Target sequence (methyltransferase type 11, from Hyphomicrobiales): MAKAGEPRPGAGLWHRLGRQLARPQGRAGALAGHLMAWVNRRPNALAIAALEVRPDDHVLEIGFGPGDGLAMLARQAGLGLIHGIDGSPAMLAQASRRNAQAIAEGRMRLATGDMRRLPFPDASFDKVLGVNVAYFFDPDGAAVAEIHRVLRPGGRVALYVTDRATMAGWPFADPRTHVTYDWADLKHLIAGGGFEPARVMIRALDLPLGVKGLIATARR

Starting design (an 85-residue minibinder): EEDDYDLVLELFDIFDIDIDDKDLIKAFYKLFRYMLNGDDLTVGGIRFSGKKELLKYIVDYAEKNYPNNKSLFFLLRLLAIAVSD

Predicted structure:
Amino acid sequence: MAKAGEPRPGAGLWHRLGRQLARPQGRAGALAGHLMAWVNRRPNALAIAALEVRPDDHVLEIGFGPGDGLAMLARQAGLGLIHGIDGSPAMLAQASRRNAQAIAEGRMRLATGDMRRLPFPDASFDKVLGVNVAYFFDPDGAAVAEIHRVLRPGGRVALYVTDRATMAGWPFADPRTHVTYDWADLKHLIAGGGFEPARVMIRALDLPLGVKGLIATARR
Amino acid sequence: EEDDYDLVLELFDIFDIDIDDKDLIKAFYKLFRYMLNGDDLTVGGIRFSGKKELLKYIVDYAEKNYPNNKSLFFLLRLLAIAVSD
Repeated sequence: MAKAGEPRPGAGLWHRLGRQLARPQGRAGALAGHLMAWVNRRPNALAIAALEVRPDDHVLEIGFGPGDGLAMLARQAGLGLIHGIDGSPAMLAQASRRNAQAIAEGRMRLATGDMRRLPFPDASFDKVLGVNVAYFFDPDGAAVAEIHRVLRPGGRVALYVTDRATMAGWPFADPRTHVTYDWADLKHLIAGGGFEPARVMIRALDLPLGVKGLIATARR
Repeated sequence: EEDDYDLVLELFDIFDIDIDDKDLIKAFYKLFRYMLNGDDLTVGGIRFSGKKELLKYIVDYAEKNYPNNKSLFFLLRLLAIAVSD
């Protein structure tokens, strides 16, 4: 899978923004990285609440970015184990610094990886979290199929996306680099990965300034 | 302070915001400094009670002075999410 925000020829503004969000450089790049951590704080909190994380859960976050969601998970699953996979070495470095204590204590393990082929056995996790990551899933459902595979029976996934209508006004929502979702497309994505359609729940969220989000949950 | 001003200008460039407005830029860097370091929220002699109140001031200023600047309002929407806890 191509990295989020990797520049494409001819795309001006969103190429510059995408590069800085994917690989922050200089003072302004670092500030953009902090902004993304701040932006993701509420979506992280809401998606994690939807997972109903228990203290002894074994949890995977895919697309962990700067690692704020990982830090929240570590506080809730204090008796469990947290794994994280992201496609970006820069994000791995940043998330590792943010979560250095949990990693040193052996409670968290982070790696770069391909979401279409997760490096874990079947039925390894109680919960899987993905916040602002589904834009980079191929439409063939491979990433969701891997989520389904690594979840234990009865395990739960939560995915957050900003909805298509909101994303349409954003400079980096180019279909060459991002897939966007309305309610129906998100449900279709998850069901196409092997989850029973009746067990896929989509919740619409109203965020400030007219931003709309979607949280999908599903049980294996 | 002038480093902070230039930092906001560089961030604006990343977001394709072609605005060099001292009042707007100062309000932005005060919000960022509060969020990073817990600095005071005083802009132009006005003391704000919190980050949401300063952001509302920035949004109101932007609606009055730059109502059609899509790039600016994209950044403001991200900040509204960021401060909404």

The site is largely helical and hydrophobic. The binder's first helix lies against target Leu17, Ala28, Leu31 and Ala32, with target Arg16 and Arg27 alongside, and its second helix meets target His34 and Trp38. Its fourth helix covers target Leu35 and Val39 and reaches two further target segments, the Trp170–Phe172 loop and Pro208–Val211. All structures and effects on binding described here are computed predictions, not laboratory measurements.

## Trial 1: F74V

Phe74, in the binder's fourth helix, rests against target Trp170, Pro171 and Phe172, and the swap shrinks it to valine. The variant ranks about level with the starting design, which remains the running best. Val74 gives up target Trp170, keeps Pro171 and Phe172, and picks up Leu13. A smaller nonpolar side chain therefore seems able to stand in for the ring.

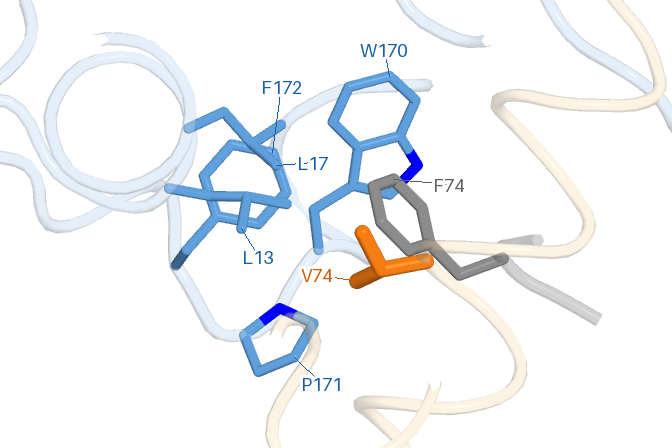
F74V beside target Leu13, Leu17, Trp170, Pro171 and Phe172, with the old side chain gray, the new one orange and target residues blue. In every panel, a dashed line is a polar contact in that particular model; the text follows the consensus of the predictions, so the two can differ.

## Trial 2: D13S and S84E

Binder Asp13, in the first helix, has a backbone hydrogen bond with target Arg16, while binder Ser84, at the end of the fourth, touches target Pro208. With both swaps the modelled interaction gets weaker, and the pair is dropped. The binder can no longer be placed reliably, so there are no contacts to explain the loss. Removing a negative charge near an arginine could contribute, but either swap may be responsible.

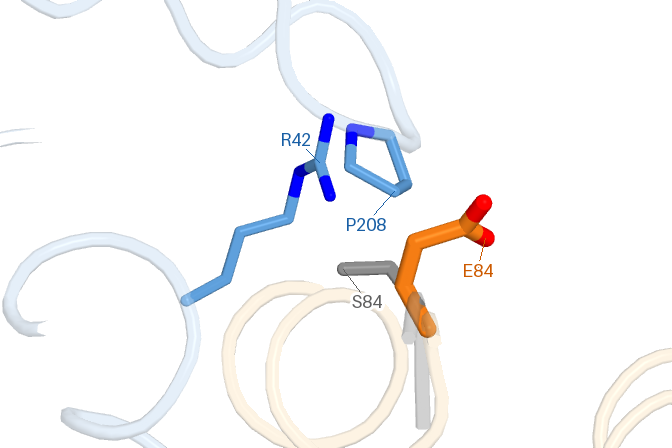
S84E with target Arg42 and Pro208.

## Trial 3: D4K and R77Q

Asp4, in the binder's first helix, has no lasting contact with the target. Arg77, in its fourth, lies against target Leu209 and Val211 and hydrogen-bonds to the Leu209 backbone. This pair of swaps outperforms the starting design in silico and becomes the running best.

Gln77 keeps the arginine's contacts and adds a hydrogen bond to target Trp170. Lys4 finds no steady partner, and binder Phe32 loses touch with target Trp38. The new bond is the likeliest source of the gain, though the charge reversal at position 4 is not tested separately.

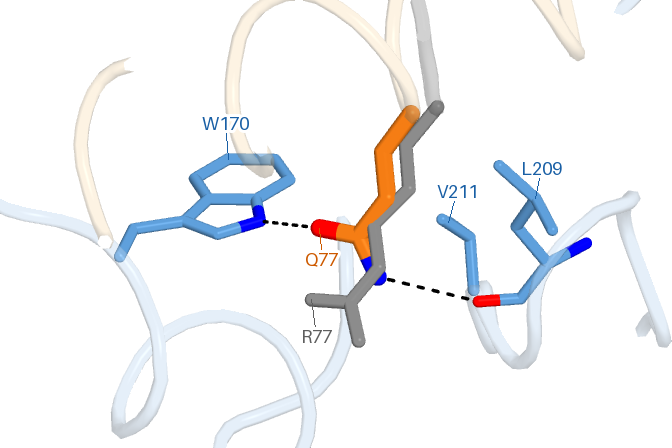
R77Q with target Trp170, Leu209 and Val211.

## Trial 4: L11M and L78Y

Two binder leucines change: Leu11 in the first helix, which sits on target Leu31 and Ala32, and Leu78 in the fourth, which sits on target Val39. The modelled interface deteriorates sharply, and neither swap is kept. No dependable binding arrangement emerges. Tyrosine may be too bulky and polar for this hydrophobic patch, or the flexible methionine may fit less snugly than leucine.

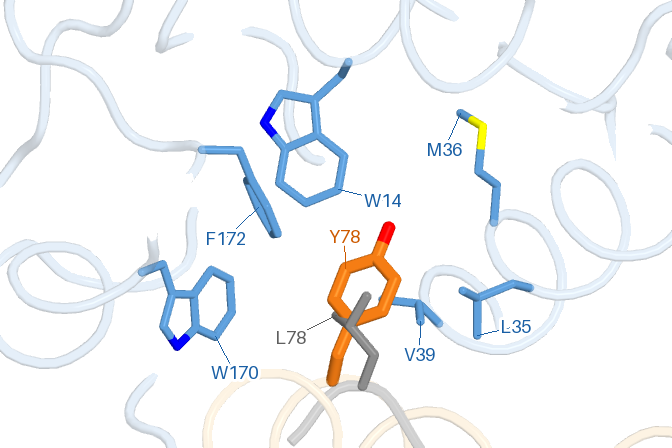
L78Y among target Trp14, Leu35, Met36, Val39, Trp170 and Phe172.

## Trial 5: Q77L

Leucine replaces binder Gln77, which hydrogen-bonds to target Trp170 and the Leu209 backbone while touching Leu209 and Val211. The design ranks far lower than the running best, so glutamine stays. The variant's position on the target is uncertain. Leucine is of similar size but its side chain cannot form hydrogen bonds, which suggests that this position needs a polar group, as both arginine and glutamine provide.

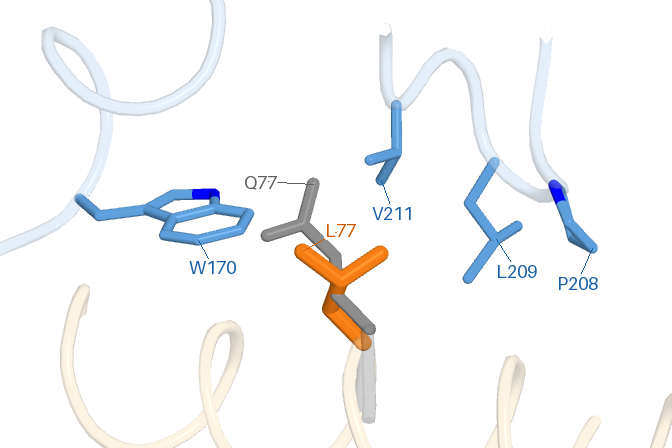
Q77L with target Trp170, Pro208, Leu209 and Val211.

## Trial 6: F74Y

In the running best, binder Phe74 touches target Leu13 as well as Trp170, Pro171 and Phe172. Adding a hydroxyl to its ring makes the modelled interaction weaker, and the swap is set aside.

Tyr74 hydrogen-bonds to the backbone of target Gly169 and stays on Trp170 and Pro171, but leaves Leu13 and Phe172. Binder Leu78 gains target Trp170, while the first helix loses contacts with target Gln20, Ala28 and Ala32. Satisfying the hydroxyl apparently costs more in packing than the bond returns.

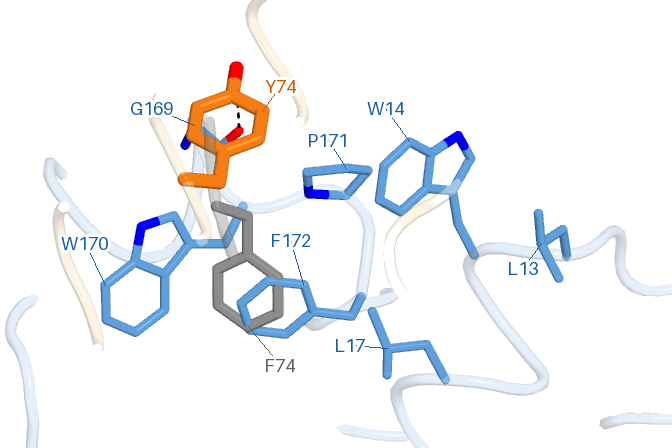
F74Y with target Leu13, Trp14, Leu17 and Gly169 through Phe172.

## Trial 7: V59I and S84Q

Val59, in the binder's third helix, contacts target Leu209, and binder Ser84 only grazes target Pro208. With both enlarged, the design underperforms in silico and is not carried forward. Ile59 still meets Leu209, and Gln84 lies on target Pro208 and Arg42, hydrogen-bonding to the latter. However, binder Leu36 comes away from target His34. The added bulk may shift the binder, though the effects of the two swaps cannot be separated.

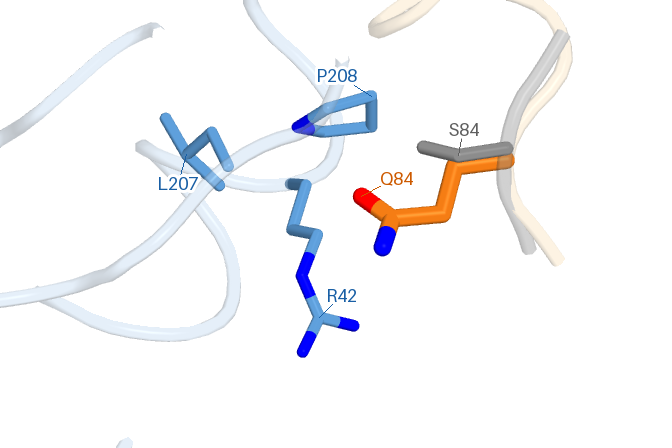
S84Q with target Arg42, Leu207 and Pro208.

## Trial 8: L7V

This swap shortens Leu7, which reaches from the binder's first helix to target Arg27, Ala28 and Leu31. The modelled interface improves, and L7V joins D4K and R77Q in the running best. Val7 keeps Arg27 and Ala28 but no longer reaches Leu31, so the contacts alone do not explain the gain. Perhaps a shorter side chain lets the helix settle more comfortably against the target.

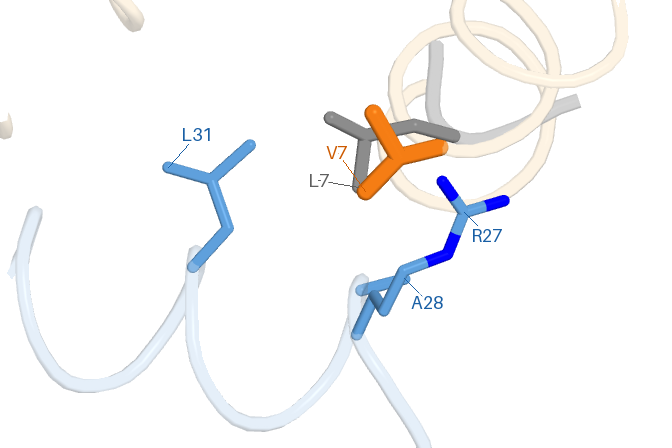
L7V with target Arg27, Ala28 and Leu31.

## Trial 9: L36K

Leu36, in the binder's second helix, lies against target His34 and Trp38. With lysine in its place the design ranks lower, and leucine is retained. Lys36 only brushes those two rings. The likely cost is lost hydrophobic packing, since a charged, flexible side chain tends to turn toward water.

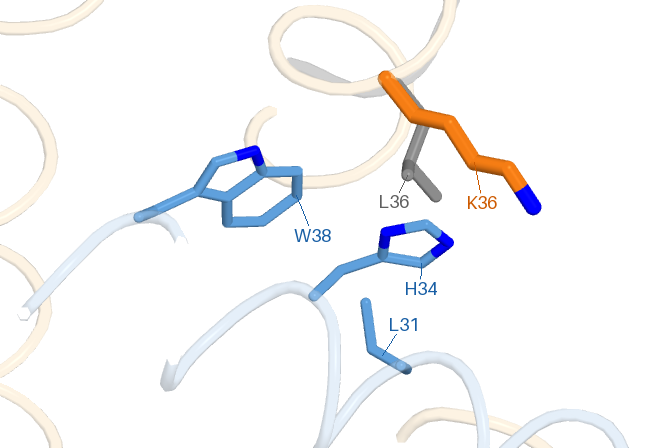
L36K with target Leu31, His34 and Trp38.

## Trial 10: D6Q and V7L

In the binder's first helix, Asp6 makes marginal contact with target Arg27, and Val7 sits on target Arg27 and Ala28. Neutralizing the first and returning the second to leucine weakens the modelled interaction, so the running best stands.

Gln6 has no stable contact, Leu7 touches the same residues as valine, and binder Asp3 gains a salt bridge to target Arg27. The result agrees with the preference for valine in trial 8, although the lost charge at position 6 may also matter.

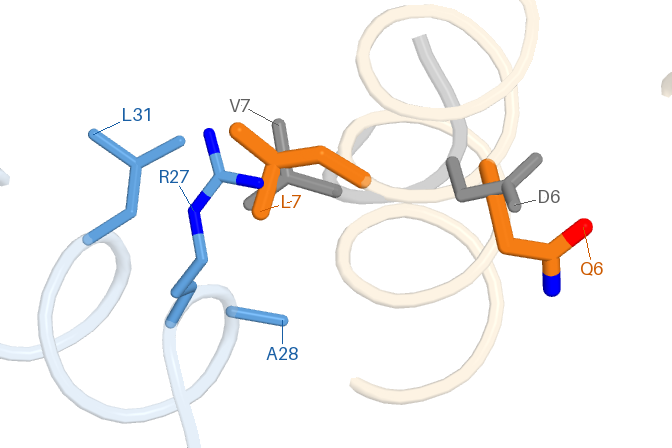
V7L and D6Q with target Arg27, Ala28 and Leu31.

## Trial 11: L36Y

Binder Leu36, resting on target His34 and Trp38, now becomes aromatic. The variant underperforms by a wide margin in silico and is discarded. Tyr36 holds on to His34 but loses Trp38. Taken with the lysine result, this suggests that leucine's compact, nonpolar shape suits the space beside both rings.

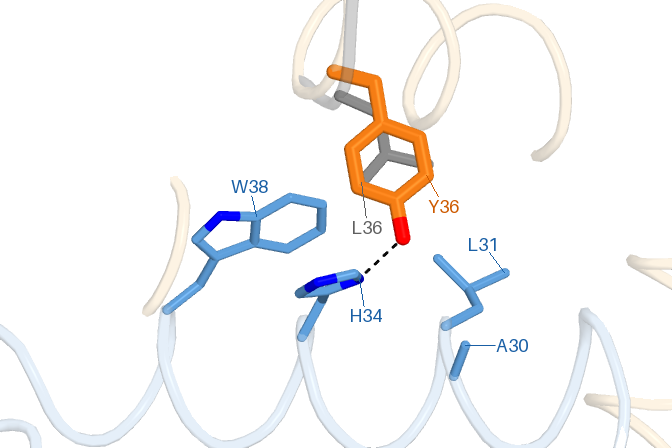
L36Y with target Ala30, Leu31, His34 and Trp38.

## Trial 12: F74H and D85N

Binder Phe74 contacts target Leu13 and Trp170 through Phe172, and the binder's last residue, Asp85, forms a salt bridge with target Arg41. After both swaps the modelled interaction is much weaker, and neither is kept.

Like tyrosine, His74 bonds to the backbone of target Gly169 and abandons Leu13 and Phe172. Asn85 trades the salt bridge for packing against target Arg41 and Arg42 and a hydrogen bond to the Arg42 backbone. Binder Leu78 gains target Trp170, and binder Gln77 loses its packing against target Leu209. Both the displaced ring and the missing charge are plausible causes.

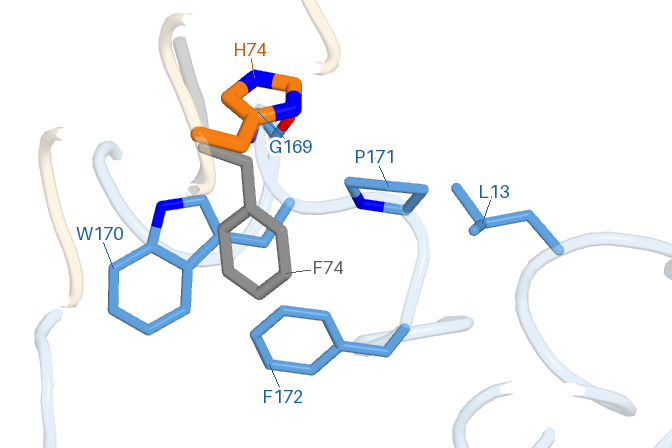
F74H with target Leu13 and Gly169 through Phe172.

## Trial 13: F74L and A82W

Both swaps fall in the binder's fourth helix, where Phe74 spans target Leu13 and the Trp170 loop, and Ala82 nestles against target Trp38 and Val39. The design ranks far lower and is dropped, with no trustworthy placement on the target. Since valine is tolerated at position 74, crowding by the large tryptophan at 82 is the more likely cause, but this trial does not isolate it.

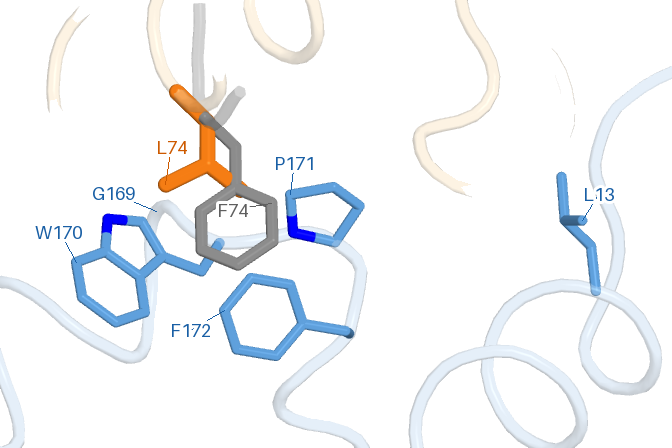
F74L with target Leu13 and Gly169 through Phe172.

## Trial 14: A82T

Here binder Ala82 changes alone, placing a modestly larger side chain by its target neighbours Trp38 and Val39. The modelled interface deteriorates severely, so alanine stays. Thr82 touches only Trp38, and binder Ile81 also loses target Val39. There seems to be little spare room here: a branched, polar side chain, which also favors helices less, may push the fourth helix off Val39.

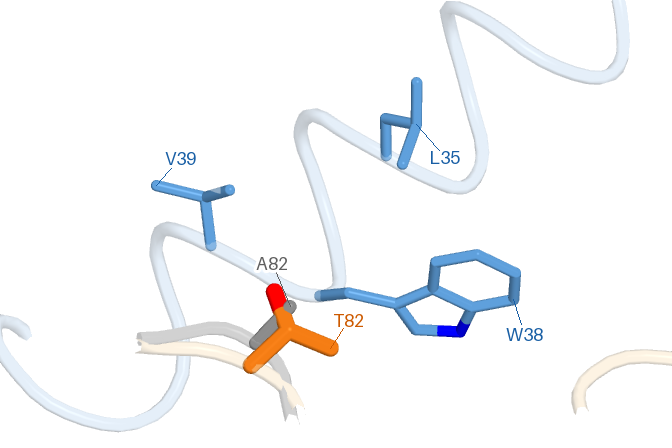
A82T with target Leu35, Trp38 and Val39.

## Trial 15: D16P and L76P

Asp16, in the loop after the binder's first helix, forms a salt bridge with target Arg16, and binder Leu76, in the fourth helix, lightly touches target Leu209. With proline at both positions the design ranks far below the running best and is not kept. How it would sit on the target is unclear. Pro16 cannot make the salt bridge, and Pro76 probably distorts a helix that carries much of the interface, so either could account for the loss.

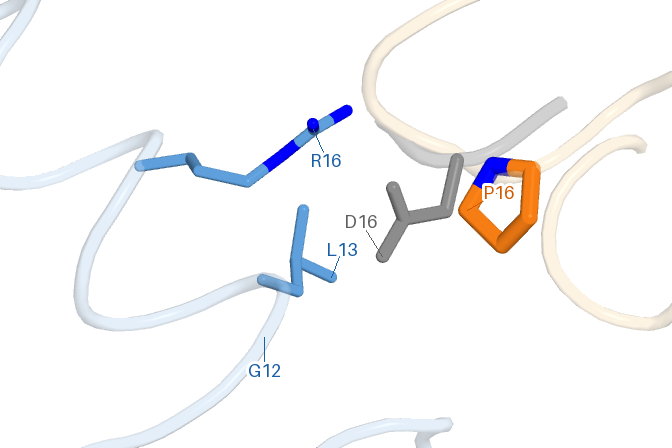
D16P, with the variant laid onto the earlier design's pose, beside target Gly12, Leu13 and Arg16.

## The final design

The overall best is the design from trial 8, which carries D4K, L7V and R77Q and ranks far higher than the start, with a confidently predicted interface.

Final sequence: EEDKYDVVLELFDIFDIDIDDKDLIKAFYKLFRYMLNGDDLTVGGIRFSGKKELLKYIVDYAEKNYPNNKSLFFLLQLLAIAVSD

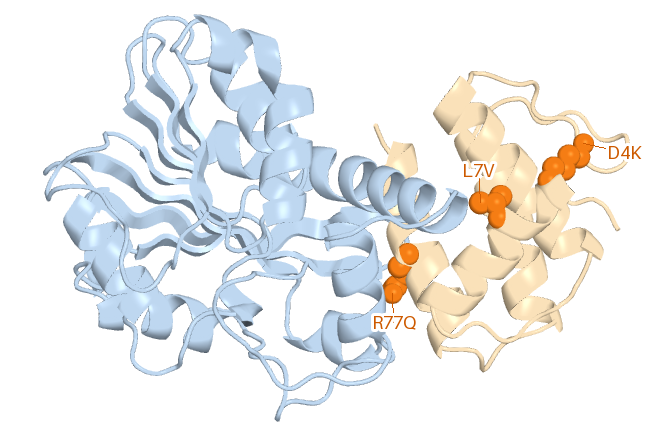
The whole final complex, with the target pale blue, the binder pale orange and the side chains that differ from the start as orange spheres.

## What this target wants

The predictions favor a closely fitted hydrophobic face. Binder Leu11, Ile14 and Phe15 cover the target surface around Leu17, Leu31 and Leu35, binder Met35 and Leu36 meet target Trp38, and binder Leu78 through Ala82 span target Leu35, Val39 and Pro208–Val211. Many of these positions are never varied alone, so their roles rest on modelled contacts. Single swaps favor valine over leucine at binder position 7, leucine over lysine or tyrosine at 36, and alanine over threonine at 82. Position 74 does best with a nonpolar side chain, phenylalanine or valine, that stays on target Phe172.

Binder position 77 calls for a hydrogen-bonding side chain, with glutamine reaching both target Trp170 and the Leu209 backbone. Binder Asp13 and Asp16 pair with target Arg16, and binder Asp85 with target Arg41. These acids look worth keeping, although each is only changed alongside another swap.

The predictions argue against extra bulk at binder position 82, polar rings at 74 and a purely nonpolar residue at 77, and more tentatively against tyrosine at 78 or proline within the fourth helix. They also caution against pursuing a new hydrogen bond at the expense of existing packing: the variants that bond to target Gly169 or Arg42 all lose packing elsewhere and rank lower.